The target is a putative pterin-4-alpha-carbinolamine dehydratase from bacteria.

Target sequence: MEKLRKEEAQDLIKRLKNWKLQDEQISAQWQFTDFTEAMVFINKVAILAERHGHHPEIFNVYNRVRLTLTTHDAGGLTQKDFDLAMAIDELLS

Starting nanobody, numbered sequentially along its chain: QLQLVESGGGLVQAGGSMRLSCAASRNSNFKTAGWHRQAPGKQRELVAKIILDVPIYADSVKGRFTISRDNTKNTVYLQMNSLKVEDTAVYYCAASKPASTNLYWGQGTQVTVSS

This is the structural model for those sequences.
């Protein structure tokens, strides 16, 4: 998977809802009503990640979740990062 | 704005069944919805909720109650079977918008189980 150019990444981020592009990564945060909702969301994300063959960094404290995506083998962002982020956005749309 | 309207409560004999409904008034973008209950002199407690299509039940109702959702009607149901006197309470529908800390509550519907 080829690393995206900066302009390509900037165009793709516009298709996402709650993701920020910074430092060769995209990240997003959500807050739920309680821990159980956060954990169900995280598990749905895990299923998507396995299906895509691409995995986020997952941070969780209580009802807060932050996901970070990058492609380490490419040294930056690839289409895989944006494809997974879009699928994650769709879980909540 | 999400508004919730409950229906289906009433009086039922122990061992009987009852179905509660909770209809959302507008574009139902809620991904978490459920039922809580409050018996006289007790704290409000979770009965069941559905989170991104995953149902979760309190131990006291597991196997007897079923939560379900009909997205075409923007409605969440609680099917209550094998009712017991201790199930007597005011049942409240609750729901939240996607990734929100705010719960919206219905007005409640009384369920009374007589022996």
């Amino acid at each position: 998977m080829e690393k995206l150019r900066k302009e390509e990444a900037q165009d793709l981020i516009k298709r996402l809802k709650n993701w920020k592009l910074q430092d060769e990564q995209i990240s997003a945060q959500w807050q739920f009503t309680d821990f159980t909702e956060a954990m169900v969301f995280i598990n749905k994300v895990a299923i998507l990640a396995e299906r895509h063959g691409h995995h986020p960094e997952i941070f969780n404290v209580y009802n807060r979740v932050r996901l970070t995506l990058t492609t380490h083998d490419a040294g930056g962002l690839t289409q895989k990062d944006f494809d997974l982020a879009m699928a994650i956005d769709e879980l909540l749309s | 704005q999400l508004q919730l309207v409950e229906s289906g409560g009433g009086l039922v004999q122990a061992g009987g069944s009852m179905r509660l409904s909770c209809a959302a008034s507008r574009n139902s973008n809620f991904k978490t919805a459920g039922w809580h209950r409050q018996a006289p002199g007790k704290q409000r407690e979770l009965v069941a909720k559905i989170i991104l299509d995953v149902p979760i039940y309190a131990d006291s109702v597991k196997g007897r109650f079923t939560i379900s959702r009909d997205n075409t009607k923007n409605t969440v149901y609680l099917q209550m079977n094998s009712l017991k006197v201790e199930d007597t309470a005011v049942y409240y529908c609750a729901a939240s918008k996607p990734a929100s800390t705010n719960l919206y509550w219905g007005q409640g519907t009384q369920v009374t189980v007589s022996s």

Every structure and every effect on binding described here is computed rather than measured.

Round 1 makes the binder mutations K31L, P98I, N102P and L103A. In CDR1, K31 hydrogen-bonds to the backbone of target S93. In CDR3, P98 rests on target L92, while L103 lies against target T33 and N102 grazes it. The set is predicted to diminish binding sharply, so the starting design remains the parent. No reliable pose emerges, and the loss cannot be traced to any one mutation.

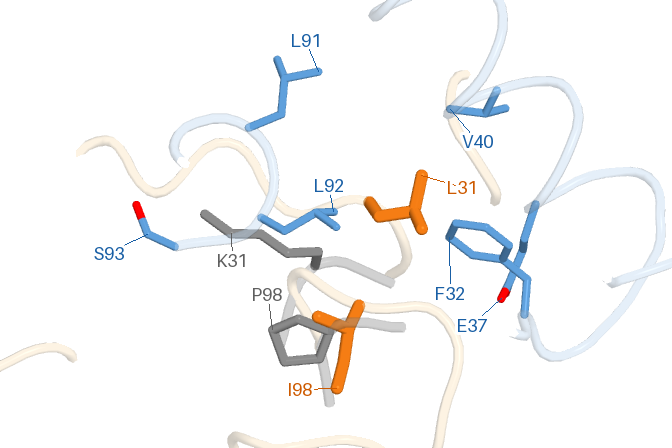
K31L and P98I near target L91, L92 and S93, with old side chains in gray, new ones in orange and target residues in blue. Dashes in these pictures mark polar contacts in a single prediction; the description keeps to bonds found in a majority of the models.

Round 2 combines K31P, T32S, I51V and A99G. Besides the K31 bond, these involve the T32 hydrogen bond to target E37, the contacts of CDR2 residue I51 with target T36, E37 and V40, and those of A99 with target W30 and F32. The modelled interaction gets weaker. Serine keeps its bond, but proline makes none, valine loses T36 and glycine has no stable contact. These losses may outweigh new contacts from binder K49 and I56.

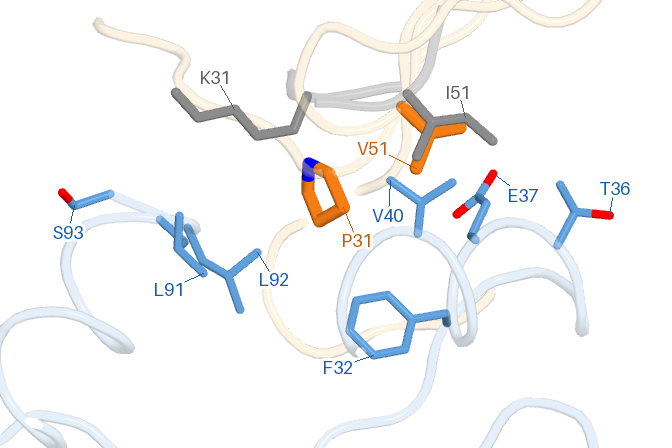
I51V and K31P beside target T36, E37, V40, L92 and S93.

Round 3 tries N29D, K31P, P98R and N102I. Binder N29 brushes target L92 and S93, the partners of P98 and K31, and N102 grazes target T33. The combination is computed to be strongly unfavorable. Without a dependable pose, the contacts offer no explanation.

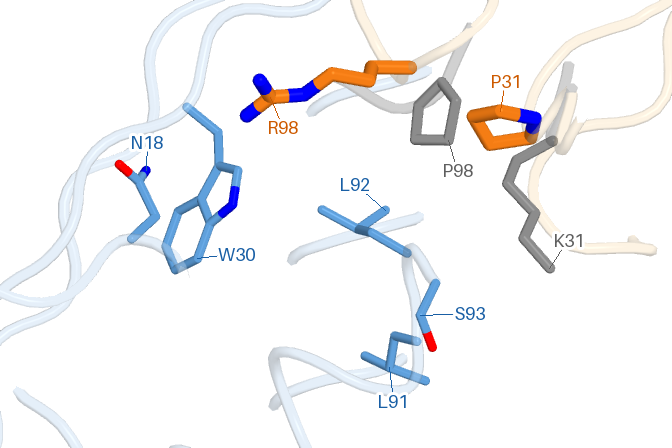
K31P and P98R laid onto the parent's pose, near target W30, L92 and S93.

Round 4 pairs I51V with T101P. The isoleucine touches target T36, E37 and V40 on a helix, and the threonine touches target Q31 on a strand. The pair is predicted to boost binding, and this design becomes the parent. Valine retains E37 and V40, proline retains Q31, and binder K49 gains a salt bridge to target E37. The smaller valine may ease that pairing, or proline may stiffen CDR3; the two effects are not separated.

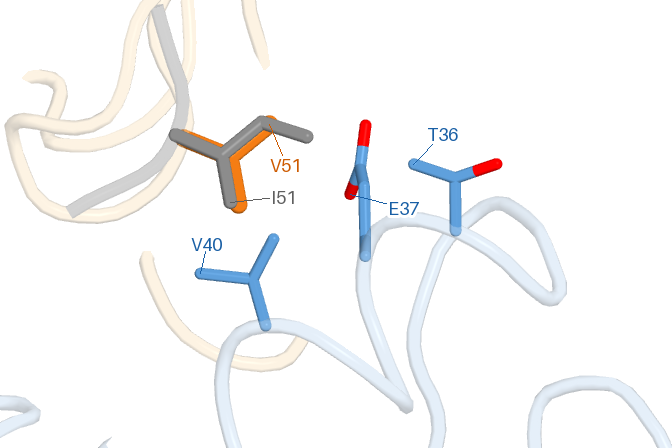
I51V against target T36, E37 and V40.

Round 5 introduces V51L and L52D. Binder V51 contacts target E37 and V40, while L52 sits among target V40, F41, K44 and L92, with its backbone hydrogen-bonded to K44. The change is predicted to be highly deleterious, and no trustworthy pose is found. Placing a carboxylate in a largely nonpolar patch is a likely cost, though V51L may contribute.

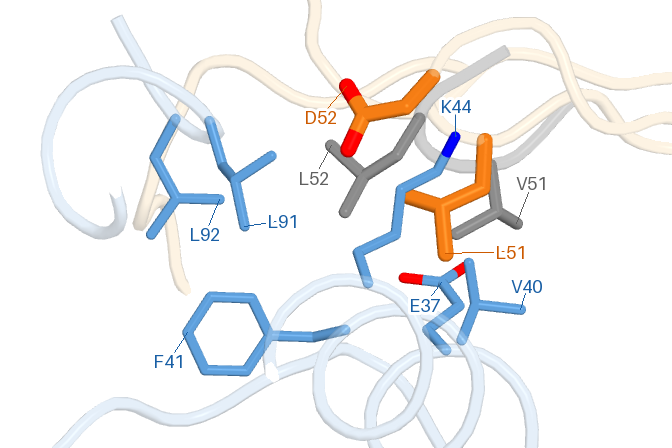
L52D and V51L laid onto the parent's pose, among target E37, V40, F41, K44 and L92.

Round 6 applies N29D, K31P, P98R and the reversion P101T. In this parent, N29 and K31 only skim target S93, P98 contacts target L92, and P101 contacts target Q31. The modelled interaction gets much weaker. The pose is again uncertain, but the resemblance to round 3 casts suspicion on the three shared mutations.

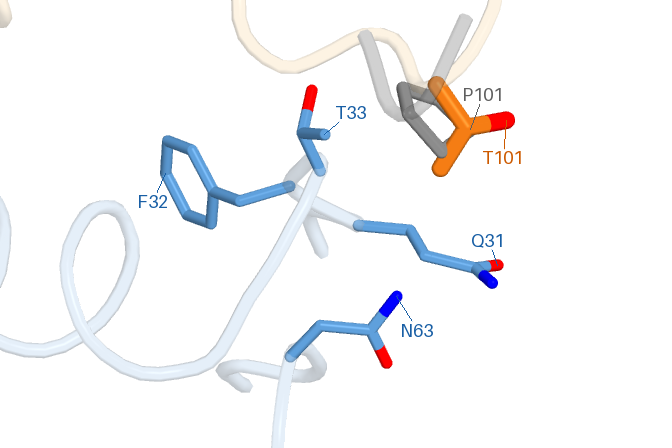
P101T beside target Q31, F32 and T33.

Round 7 tests A99G alone, removing a methyl group that lies against target W30 and F32. The mutation is predicted to be neutral, and the parent is kept. Glycine forms a backbone-to-backbone hydrogen bond with target Q31, which may offset the lost aromatic contacts.

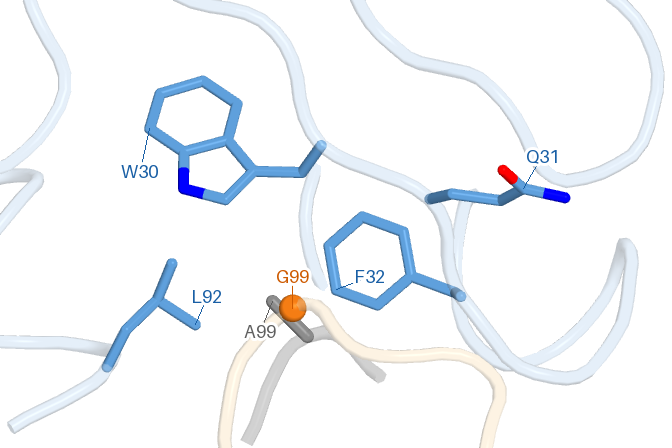
A99G beside target W30, Q31 and F32.

Round 8 makes the single mutation L52W, at the leucine surrounded by target V40, F41, K44 and L92. It is predicted to be beneficial and is carried forward. Tryptophan keeps all four contacts and trades the hydrogen bond to K44 for one to the backbone of target L91. Binder D53 also gains a salt bridge to target K44, and binder T32 regains its bond to target E37. The indole probably suits this patch because it offers both a broad nonpolar face and an NH donor.

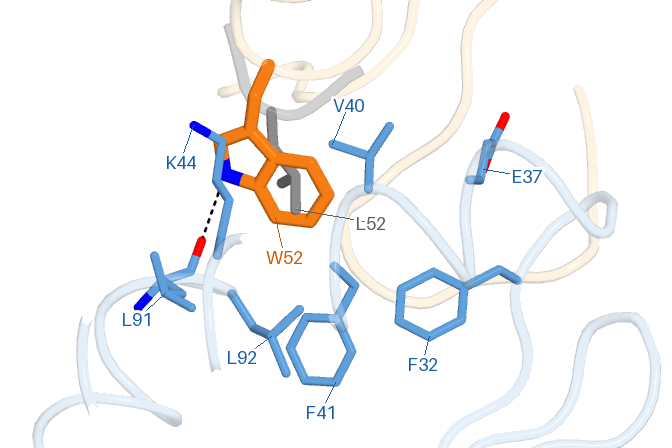
L52W among target V40, F41, K44, L91 and L92.

Round 9 joins K31F with A99G. Here K31 bonds to the backbone of target S93, and A99 touches target W30, F32 and L92. The pair is predicted to diminish binding greatly. Phenylalanine lies against target F32 and E37, glycine makes only glancing contacts, and binder T32 and W52 lose their hydrogen bonds. Since A99G alone is neutral in the preceding parent, K31F is the likelier cause, perhaps because the ring gives up the S93 bond and disturbs its neighbors.

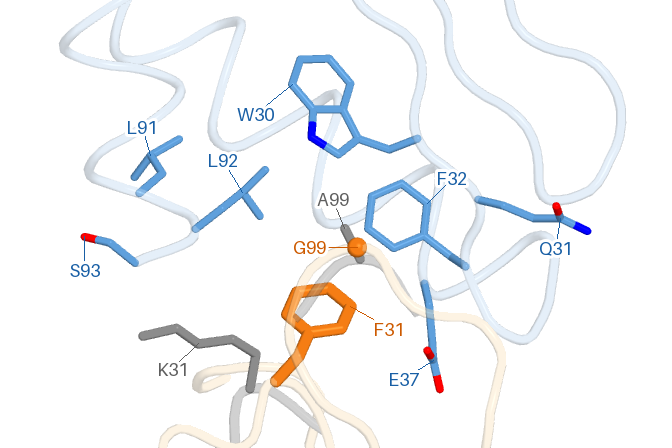
A99G and K31F near target W30, F32, E37 and S93.

Round 10 brings together F30H, T32S, A33V and A99G. Binder F30 and A33 have no persistent target contact, T32 touches and bonds to target E37, and A99 meets target W30, F32 and L92. The modelled interaction gets stronger, and all four mutations enter the parent. Serine preserves the hydrogen bond, binder K49 now lies against target E37, and glycine only skims the surface. Binder H30 and V33 still have no steady partner, so the contacts explain little; an effect on the shape of CDR1 is possible.

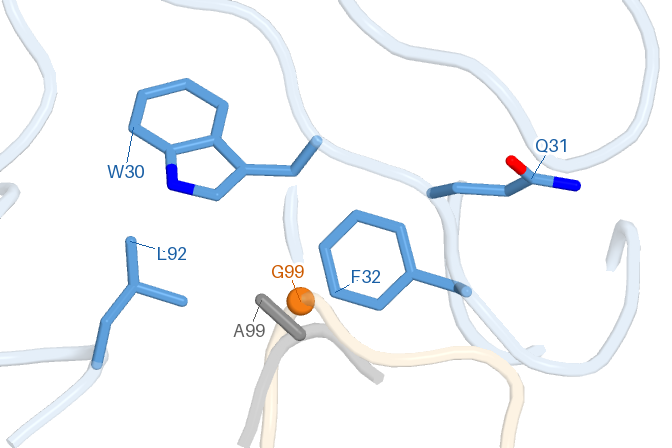
A99G near target W30, Q31, F32 and L92.

Round 11 makes K31F, W52L, G99A and P101S. In the parent, K31 and W52 bond to the backbones of target S93 and L91, G99 makes only light contacts, and P101 rests on target Q31. The set is computed to be very unfavorable. Alanine recovers its contacts and binder H30 takes up the S93 bond, but F31 finds no partner, S101 only grazes the target, and both the L91 bond and the binder's D53 salt bridge vanish. Undoing the gains of round 8 probably explains part of the loss.

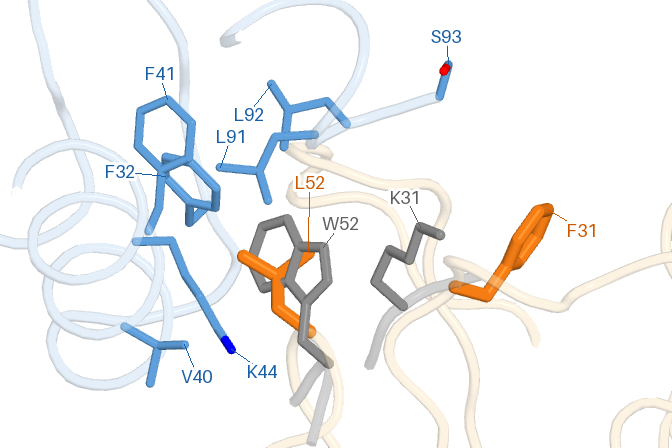
W52L and K31F near target V40, F41, K44, L91 and S93.

Round 12 tests S96R, at a CDR3 serine that lightly touches target T33 and E37. The mutation is predicted to be strongly deleterious. The binder adopts a different pose, in which arginine forms a salt bridge with target E90. The long side chain may not fit the original arrangement, and the new ion pair apparently does not make up for leaving it.

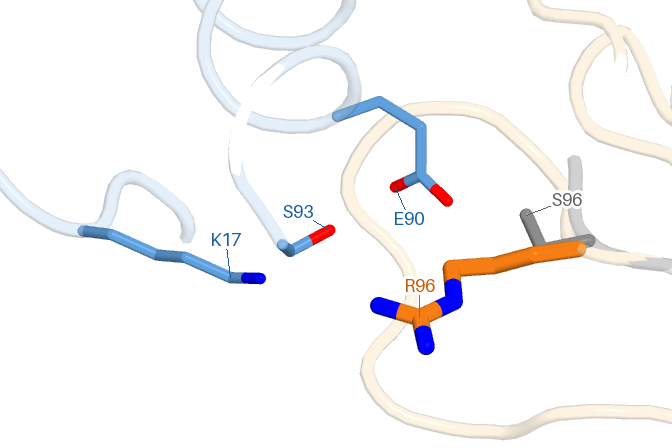
S96R near target K17, E90 and S93, with the parent laid onto the new pose.

Round 13 combines S32P, K49P, V54Y and S96F. Binder S32 bonds to target E37, K49 forms salt bridges with target D34 and E37, V54 contacts target V40, and S96 skims target T33 and E37. Predicted binding diminishes steeply, and the binder cannot be placed with confidence. Proline side chains cannot supply those polar interactions and may distort the backbone, although the two aromatic rings could also be at fault.

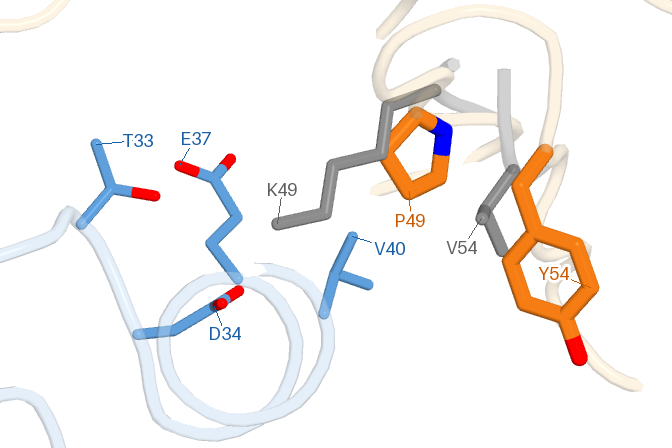
K49P and V54Y laid onto the parent's pose, beside target D34, E37 and V40.

Round 14 makes S96W alone, again replacing the serine beside target T33 and E37. The modelled interaction gets far weaker. Tryptophan contacts target F32, T33 and L92, but binder P98 loses its hold on L92. Together with S96R, this suggests that position 96 has little room for a large side chain, even one that makes contacts of its own.

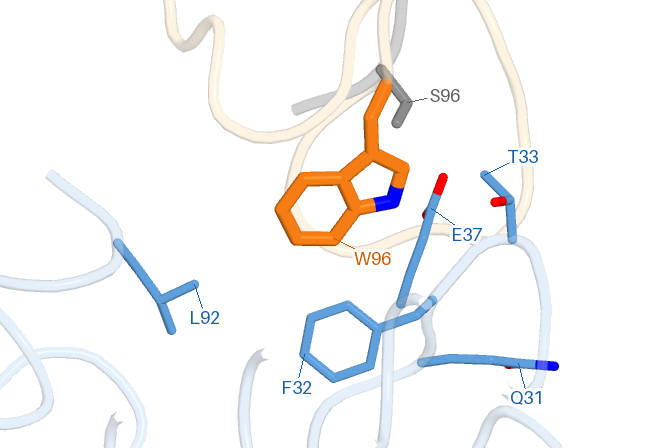
S96W among target F32, T33, E37 and L92.

Round 15 introduces K31R, S32R, V51F and P98Y. Binder K31 and S32 bond to target S93 and E37, V51 touches target E37 and V40, and P98 touches target L92. The set is computed to be highly unfavorable. Binder R32 forms a salt bridge with E37, F51 adds target F32, and Y98 keeps L92. However, the bonds to target S93 and L91 are lost, as is the contact of binder L103 with target T33. The combined bulk may push the surfaces out of register.

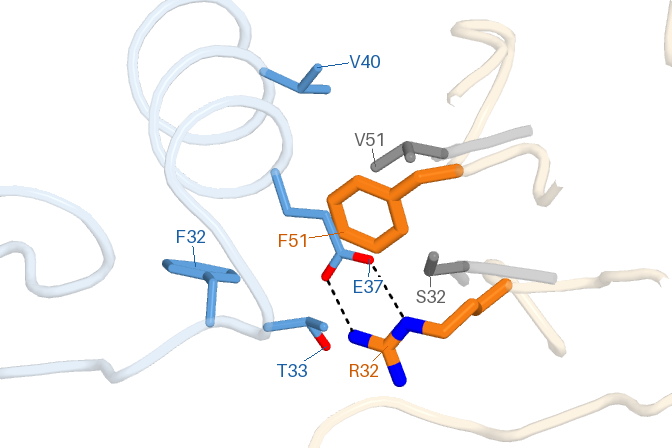
V51F and S32R beside target F32, T33, E37 and V40.

Round 16 tries N29S, V51W, S100A and L103S. Binder N29 now bonds to the backbone of target L92 and touches S93, and V51 meets target E37 and V40. Binder S100 shares a backbone hydrogen bond with target Q31, and L103 covers target T33. The mutations are predicted to diminish binding severely. No reliable pose is available, so crowding at position 51 and lost contacts at 29 and 103 remain conjectures.

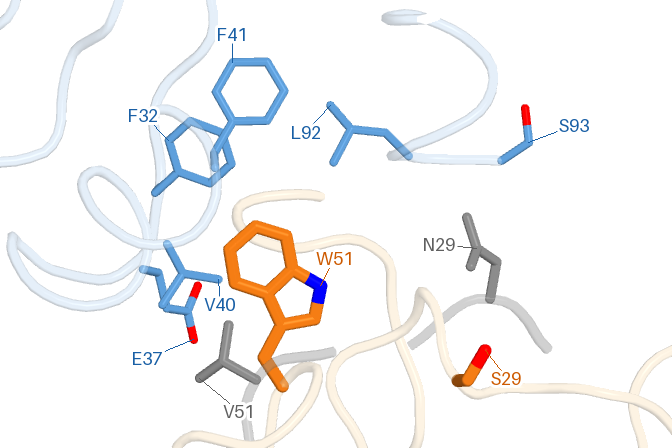
V51W and N29S near target E37, V40, L92 and S93.

The best design overall comes from round 10 and carries F30H, T32S, A33V, I51V, L52W, A99G and T101P. Its interface is modelled with confidence, and it is predicted to be far more favorable than the start.

Final sequence: QLQLVESGGGLVQAGGSMRLSCAASRNSNHKSVGWHRQAPGKQRELVAKIVWDVPIYADSVKGRFTISRDNTKNTVYLQMNSLKVEDTAVYYCAASKPGSPNLYWGQGTQVTVSS

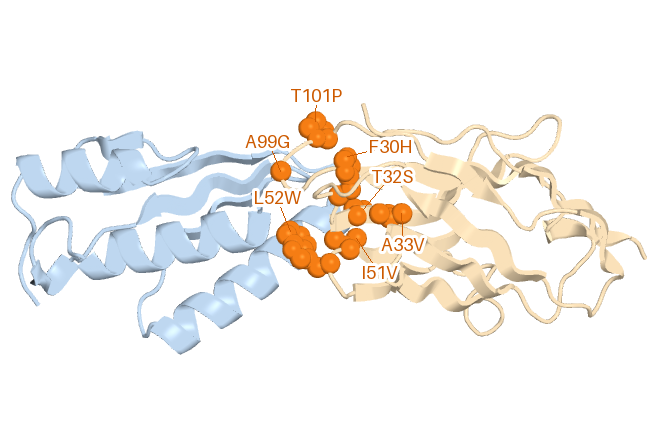
The final complex, with the target in pale blue, the binder in pale orange and side chains that differ from the start as orange spheres.

For this target, the predictions favor a binder that fills the patch formed by target V40, F41, K44, L91 and L92 with tryptophan at position 52, the only gain isolated by a single mutation. Compact valines at binder positions 51 and 54 flank it over V40, and I56 covers target T36. Complementary polar groups surround this core: binder K49 pairs with target D34 and E37, D53 pairs with target K44, and a small hydroxyl side chain at position 32 bonds to E37. Binder N29 and K31 hold the target's C-terminal backbone. In CDR3, P98 meets target L92, the S100 backbone and P101 meet target Q31, and L103 meets target T33, while position 99 accepts alanine or glycine.

The predictions disfavor large side chains at binder position 96. With less certainty, because the mutations come in groups, they also disfavor replacing K31 or P98, enlarging position 51, placing an acid at 52, or putting proline at 32 or 49. A new salt bridge or aromatic contact is not expected to help if it comes at the cost of the existing fit.